# Nanobody variants against the ATP synthase epsilon subunit

The target is the ATP synthase F1 subcomplex epsilon subunit from Katanobacteria.

Target sequence: MKSNPITDHLEVTVRSRDKNYFTGRALSISSQNAKGPFDILPMHANFITLLTSNVTIKKETGEEQIVKIEKGVLRVMSGKVDVFVESLA

Starting nanobody, numbered sequentially along the chain: QVQLQESGGGLVQPGGSLRLSCAASGSISSIFLMGWYRQAPGKQREQVATIFRSGNILYADSVKGRFTISRDNAKNTVYLQMNSLKPEDTAVYYCNAVYIRGGSDAEESWGQGTQVTVSS

The predicted pose of the binder on its target:
């Protein structure tokens, strides 16, 4: 089976040890690191960073979901965004 | 820079066990997390188990209760104990480390991978 590149959405997983906050397609992911706010759009280059604020998920419907976190790691690789939440509120 | 070396892969029957090791060297004091990913033929690389410097651990749902990640800080090594192996666990397993370089900048390193094959 041949794998297709991601061109118009992100495949997103946001989870902690105890909970899955979101798994699905998104139009964008927004958050902050120590350098300030940033956005991840489809076809974003590979990227990894430490999160210092909440994660906002813009779903394919246009609706936004905010996942409140204290600390975490965000990784982008080939259109897949994984957010690993380290610290629970 | 962090360098990673995996070992412990092999061929095993369904229901069997293997233990993978990943030794880190270089700028190891800056490592924020280590873990294991796997990639089966025709599939995307997927997270299997992650251990943060804090000791927090994340497992993929497909391996919970069967796999255990652990860390030996004296040896700068993480282990993946894989029990009750299934054919679906067949993949190349990659060690991964995320480390901090300068302030909040993060980088990652990957090992070369070790093959795990579960077949009767």
């Amino acid at each position: 089976m041949k794998s297709n590149p991601i061109t118009d959405h992100l495949e997103v997983t946001v989870r902690s040890r105890d909970k899955n906050y979101f798994t699905g397609r998104a139009l964008s992911i927004s958050s902050q690191n120590a350098k300030g706010p940033f956005d991840i759009l489809p076809m974003h280059a590979n990227f990894i960073t430490l999160l210092t604020s909440n994660v906002t998920i813009k779903k394919e419907t246009g609706e936004e979901q905010i996942v409140k976190i204290e600390k975490g790691v965000l990784r982008v690789m080939s259109g897949k965004v994984d957010v690993f939440v380290e610290s629970l509120a | 820079q962090v360098q990673l070396q995996e070992s412990g892969g092999g061929l095993v029957q369904p229901g069997g066990s293997l233990r993978l090791s990943c030794a880190a060297s270089g700028s190891i004091s800056s490592i924020f997390l280590m873990g294991w990913y796997r990639q089966a033929p025709g599939k995307q690389r997927e997270q299997v188990a992650t251990i943060f410097r804090s000791g927090n651990i994340l497992y993929a749902d497909s391996v919970k209760g069967r796999f255990t990640i652990s860390r030996d800080n004296a040896k700068n090594t993480v282990y993946l104990q894989m029990n009750s192996l299934k054919p679906e666990d067949t993949a190349v397993y990659y060690c991964n480390a995320v480390y901090i370089r300068g302030g909040s900048d993060a980088e990652e390193s990957w090992g070369q991978g070790t093959q795990v094959t579960v077949s009767s």

Every structure and binding change described here is a computed prediction, not a measurement.

## CDR1, CDR2 and the target strand at F84 and E86

The first variant carries N56→T in binder CDR2, where N56 hydrogen-bonds to the backbone of target E86. With it in place, the binder is predicted to outbind the starting design, so it becomes the reference, the best design so far and the base for further mutations. T56 rests against target E86, and binder F52 gains contact with target F84. A compact, branched side chain may fit this strand well enough to outweigh the lost hydrogen bond.

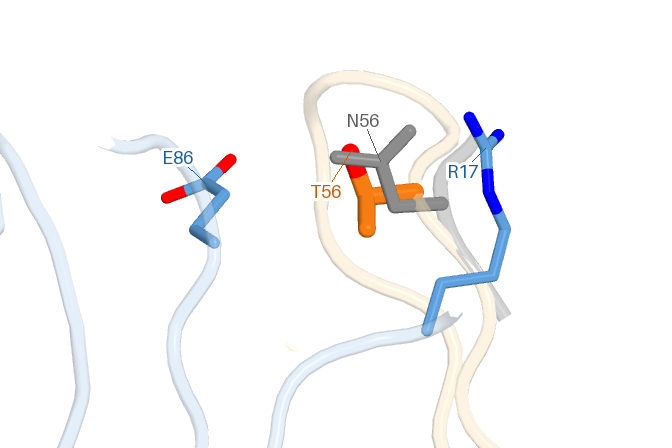
N56→T near target R17 and E86, with the old side chain gray, the new one orange and target residues blue. Only one of the repeated predictions is pictured each time, with dashes for its possible hydrogen bonds; the text follows the consensus of the predictions, so the two can differ.

Next come F32→L, T56→E and S104→D. Binder F32 lies against target L50 and V73, T56 meets target E86, and S104 grazes target A34 and K35. The predicted outcome is a large loss, and the reference stays. No reliable pose emerges, though a new carboxylate beside target E86 could plausibly be repelled.

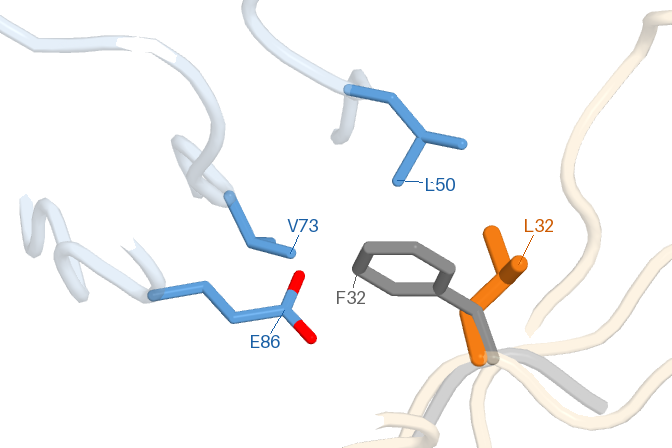
F32→L, overlaid on the earlier pose, with target L50, V73 and E86.

F32→Y and L58→I alter side chains that touch target L50 and V73, and target S16 and F84, respectively. Under this pair, modelled affinity moves upward, and both are carried forward. Each keeps those contacts, and Y32 adds a hydrogen bond to target E86. Adding a hydroxyl while keeping the ring may explain the gain, but neither mutation is tested alone.

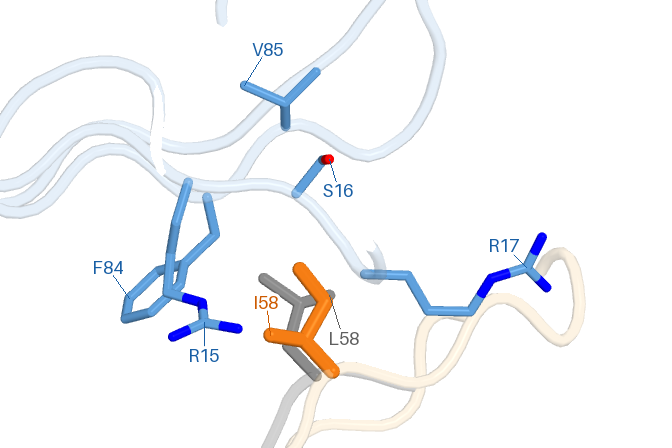
L58→I with target R15, S16, R17, F84 and V85.

F52→R and I58→D put charges where binder F52 covers target F84 and E86, and binder I58 meets target S16 and F84. If they are applied, binding is expected to fall sharply, so neither is kept. The binder cannot be placed with confidence. Target F84 probably favors nonpolar neighbors, since burying a charge means stripping away its water.

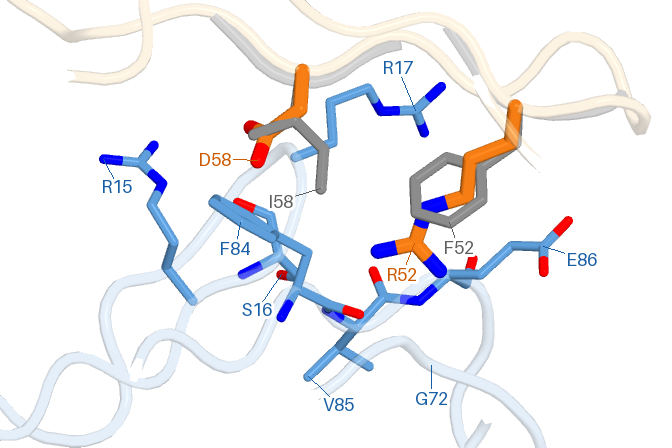
F52→R and I58→D, overlaid on the earlier pose, with target R15 to R17 and F84 to E86.

Another variant combines L33→P, F52→D and S104→V. Binder L33 touches target V73, F52 lies over target F84 and E86, and S104 brushes target K35. With these in place, the binder is predicted to fall far short of the reference. The pose shifts, D52 sits near the like charge of target E86, and binder Y32 and S54 lose their hydrogen bonds to that glutamate. Repulsion is a likely contributor, though proline may also distort CDR1.

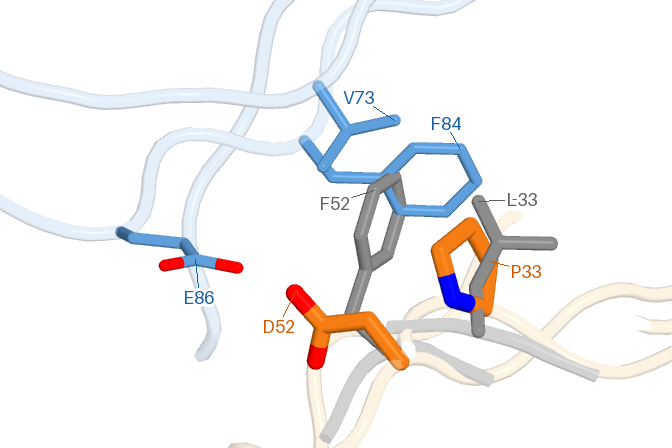
F52→D and L33→P with target V73, F84 and E86, the old binder overlaid on the new pose.

I57→T changes a binder residue that only skims target R17. Against the reference, the computed outcome is a wash, and I57 stays. Threonine makes the same glancing contact, which suggests this side chain contributes little.

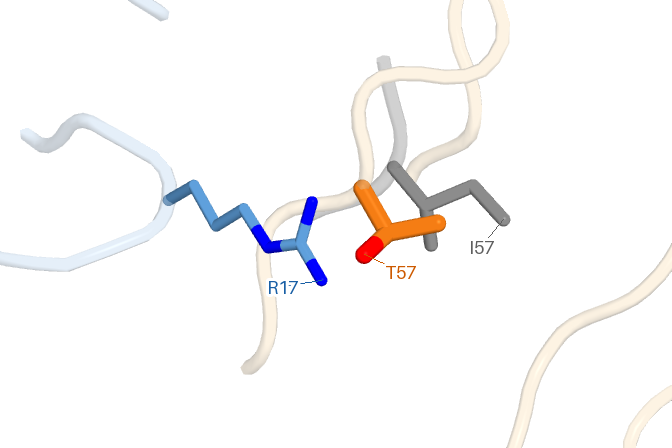
I57→T beside target R17.

## CDR3 and the target surface at A34 and I48

V98→I, G103→D and E107→S come together. Binder V98 leans on target I48, E107 grazes it, and G103 has no steady partner. Under these mutations, predicted affinity rises, and all three join the reference. I98 still meets target I48, while D103 and S107 make only light contact. Binder S104 gains contact with target N33 and a backbone hydrogen bond to target T49. A better-seated loop or the larger side chain at 98 could be responsible.

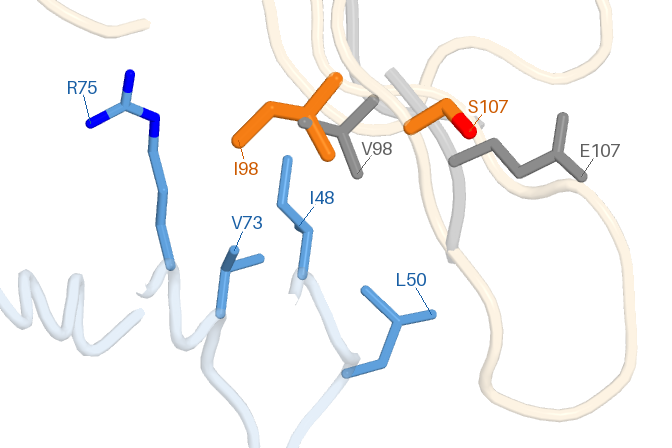
V98→I and E107→S with target I48, L50, V73 and R75.

D103→L and D105→S replace two binder aspartates, the first brushing target A34 and the second forming a salt bridge with target K35. If both are applied, binding is expected to stay flat, so the reference is unchanged. L103 settles against target A34, and the salt bridge disappears. Either the bridge is worth little or the new packing offsets its loss.

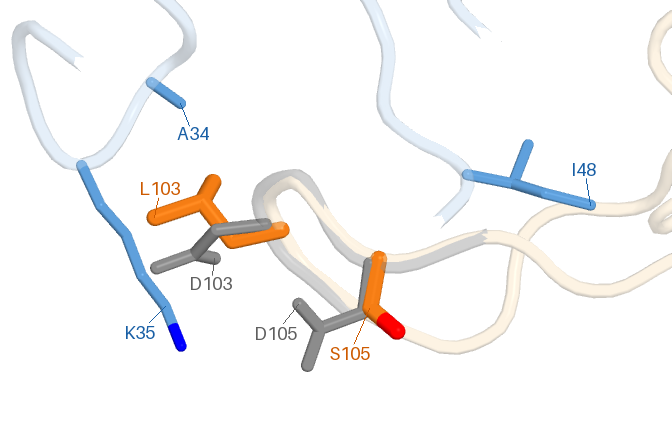
D103→L and D105→S with target A34, K35 and I48.

S107→V alters a binder residue in marginal contact with target I48. With valine in place, the binder is predicted to underperform the reference, and serine stays. The contact remains marginal, but binder S104 loses its hold on target N33, A34 and T49. The cost therefore seems indirect, perhaps arising from the branched side chain's effect on loop shape.

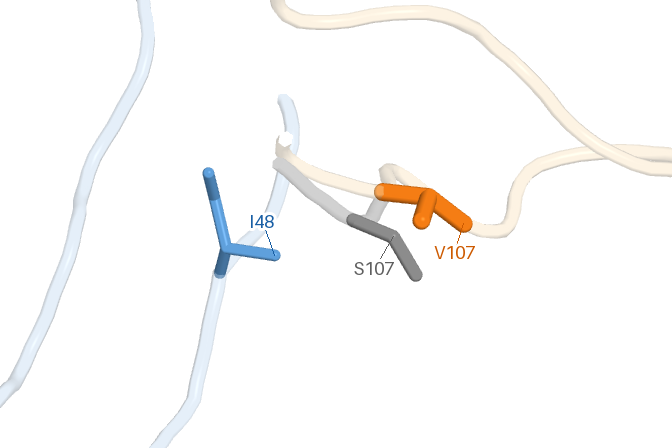
S107→V beside target I48.

## Across the three binder loops

I58→R is paired with S104→N. Binder I58 sits against target R15, S16 and F84, while S104 touches target N33 and A34 and bonds through its backbone to target T49. The modelled result is a heavy loss relative to the reference. R58 gains a hydrogen bond to the backbone of target V83 but brings positive charge close to target R15, and N104 keeps only the A34 contact. Repulsion and a loosened CDR3 may both contribute.

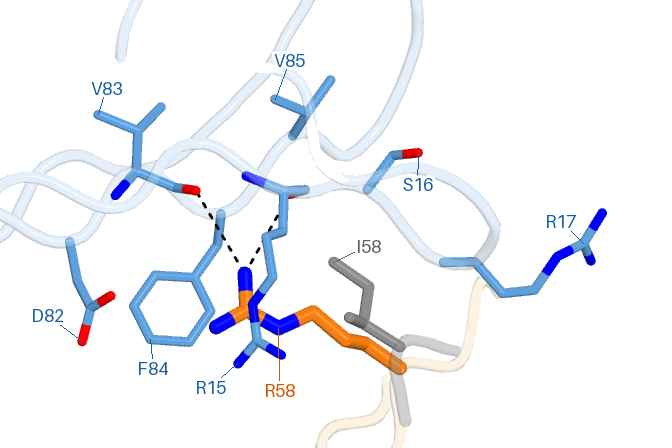
I58→R with target R15 to R17 and D82 to V85.

S54→G, I98→S and S104→W change the binder residues that meet target E86, I48 and the N33, A34 and T49 patch, respectively. Under this set, computed affinity drops steeply, and the reference stands. There is no trustworthy pose to inspect. Removing a hydrogen-bonding hydroxyl, shrinking a nonpolar contact and adding a bulky ring could each do harm.

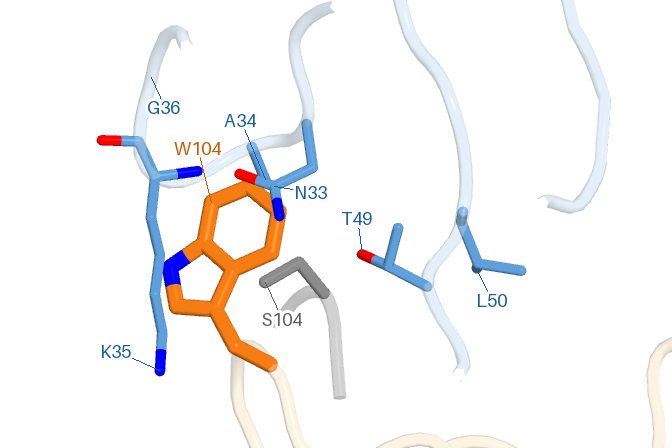
S104→W, overlaid on the earlier pose, with target N33 to G36, T49 and L50.

I28→V trims a binder CDR1 residue with no lasting target contact. If it is applied, binding is expected to hold level, and I28 is retained. Valine makes no steady contact either, as fits a position outside the interface.

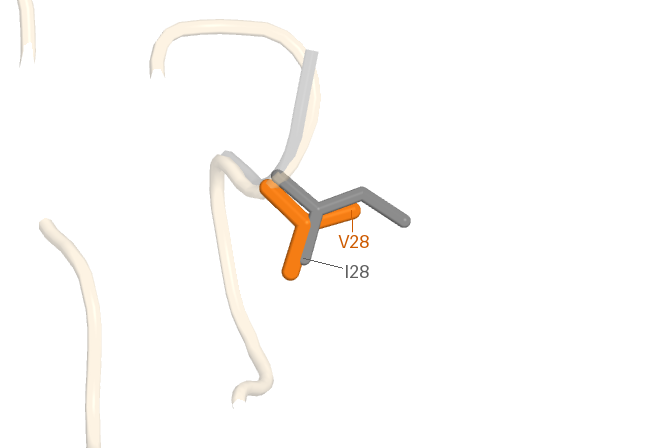
I28→V, with no target residue near enough to draw.

Y32→F, F52→G and D103→N follow. Binder Y32 touches target L50 and V73 and bonds to target E86, F52 covers target F84 and E86, and D103 skims target A34. With all three in place, the binder is predicted to trail the reference badly. The pose shifts, G52 has no steady partner, F32 lacks the hydrogen bond, and binder Q47 and I58 leave target F84. Losing the ring at 52 is a plausible cause, though it is not isolated.

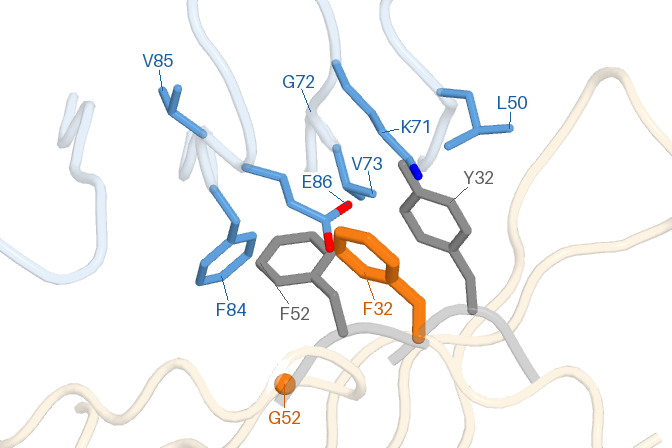
Y32→F and F52→G with target L50, V73, F84 and E86.

S107→P replaces the binder serine at the fringe of target I48. The predicted outcome against the reference is a large loss. P107 makes no steady contact, and binder S104 comes away from target A34. These small changes hardly explain so large an effect; proline may restrict the backbone in a way CDR3 cannot accommodate.

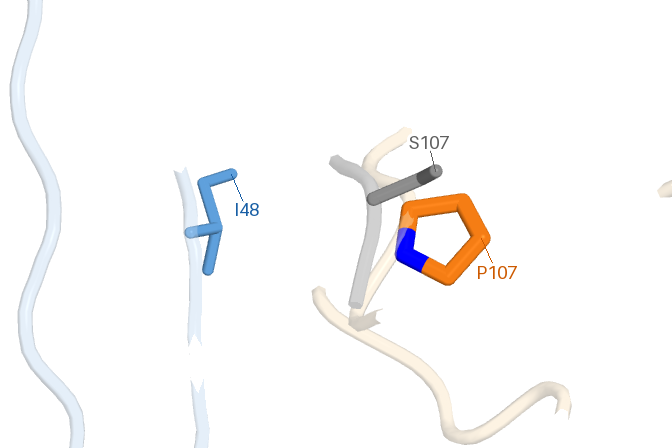
S107→P near target I48.

S54→E comes with E108→D. Binder S54 hydrogen-bonds to target E86, while E108 touches target I48 and forms a salt bridge with target R75. Under this pair, modelled affinity moves downward, and neither is kept. D108 preserves both interactions, but E54 puts negative charge beside target E86, and binder A106 loses its backbone hydrogen bond with target I48. Repulsion is a likely factor, though the shorter aspartate could also tug on CDR3.

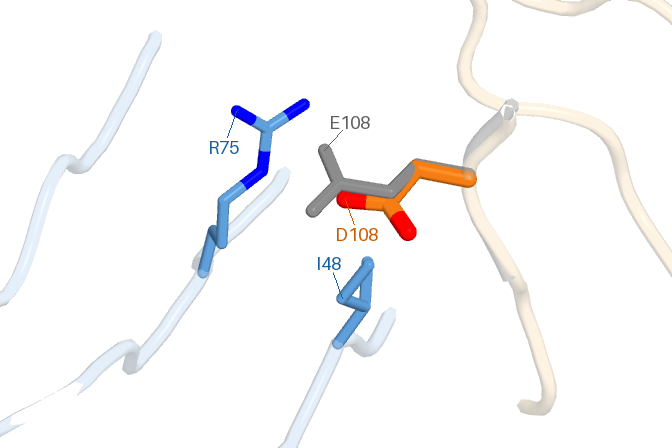
E108→D with target I48 and R75.

R101→L and G102→S alter two binder CDR3 residues that have no steady target contact. If they are applied, binding is expected to go up, and this variant becomes the reference. L101 still has no partner, S102 just reaches target L50, and binder S104 gains contact with target K35. The contacts do not clearly explain the gain, though replacing glycine may steady the loop.

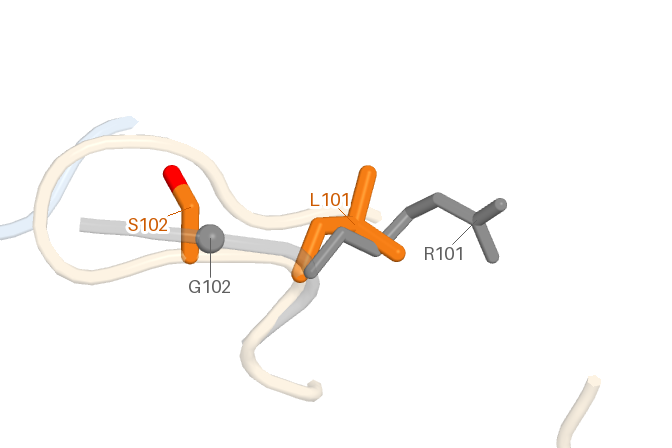
R101→L and G102→S, with no target residue near enough to draw.

## The whole interface

The best design carries F32→Y, N56→T, L58→I, V98→I, R101→L, G102→S, G103→D and E107→S. It is predicted to bind far better than the starting nanobody, and its interface is modelled with confidence.

Final sequence: QVQLQESGGGLVQPGGSLRLSCAASGSISSIYLMGWYRQAPGKQREQVATIFRSGTIIYADSVKGRFTISRDNAKNTVYLQMNSLKPEDTAVYYCNAIYILSDSDASESWGQGTQVTVSS

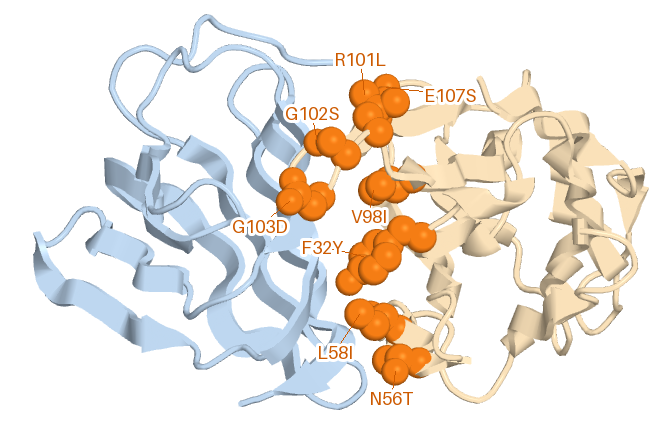
The final complex, with the target pale blue, the binder pale orange and side chains that differ from the start as orange spheres.

Around target F84 and E86, the predictions favor nonpolar packing edged with neutral hydroxyls: an aromatic ring at binder 52, an aliphatic side chain at 58, and Y32, S54 and T56 around the glutamate. Y32 also covers target L50 and V73. Of the retained mutations, only N56→T is tested alone.

Along target I48 and L50, they favor nonpolar side chains at binder 98 and 100, with a CDR3 shape that lets the backbones of S104 and A106 bond to target T49 and I48. Serine is the preferred residue among those tried at binder 104 and 107. Target R75 pairs with an acid at binder 108 and hydrogen-bonds to framework Y37.

The predictions disfavor valine and especially proline at binder 107. On the evidence of combined mutations, they also argue against acids at binder 52, 54 or 56 beside target E86, either charge at binder 58, and removal of the ring at binder 52.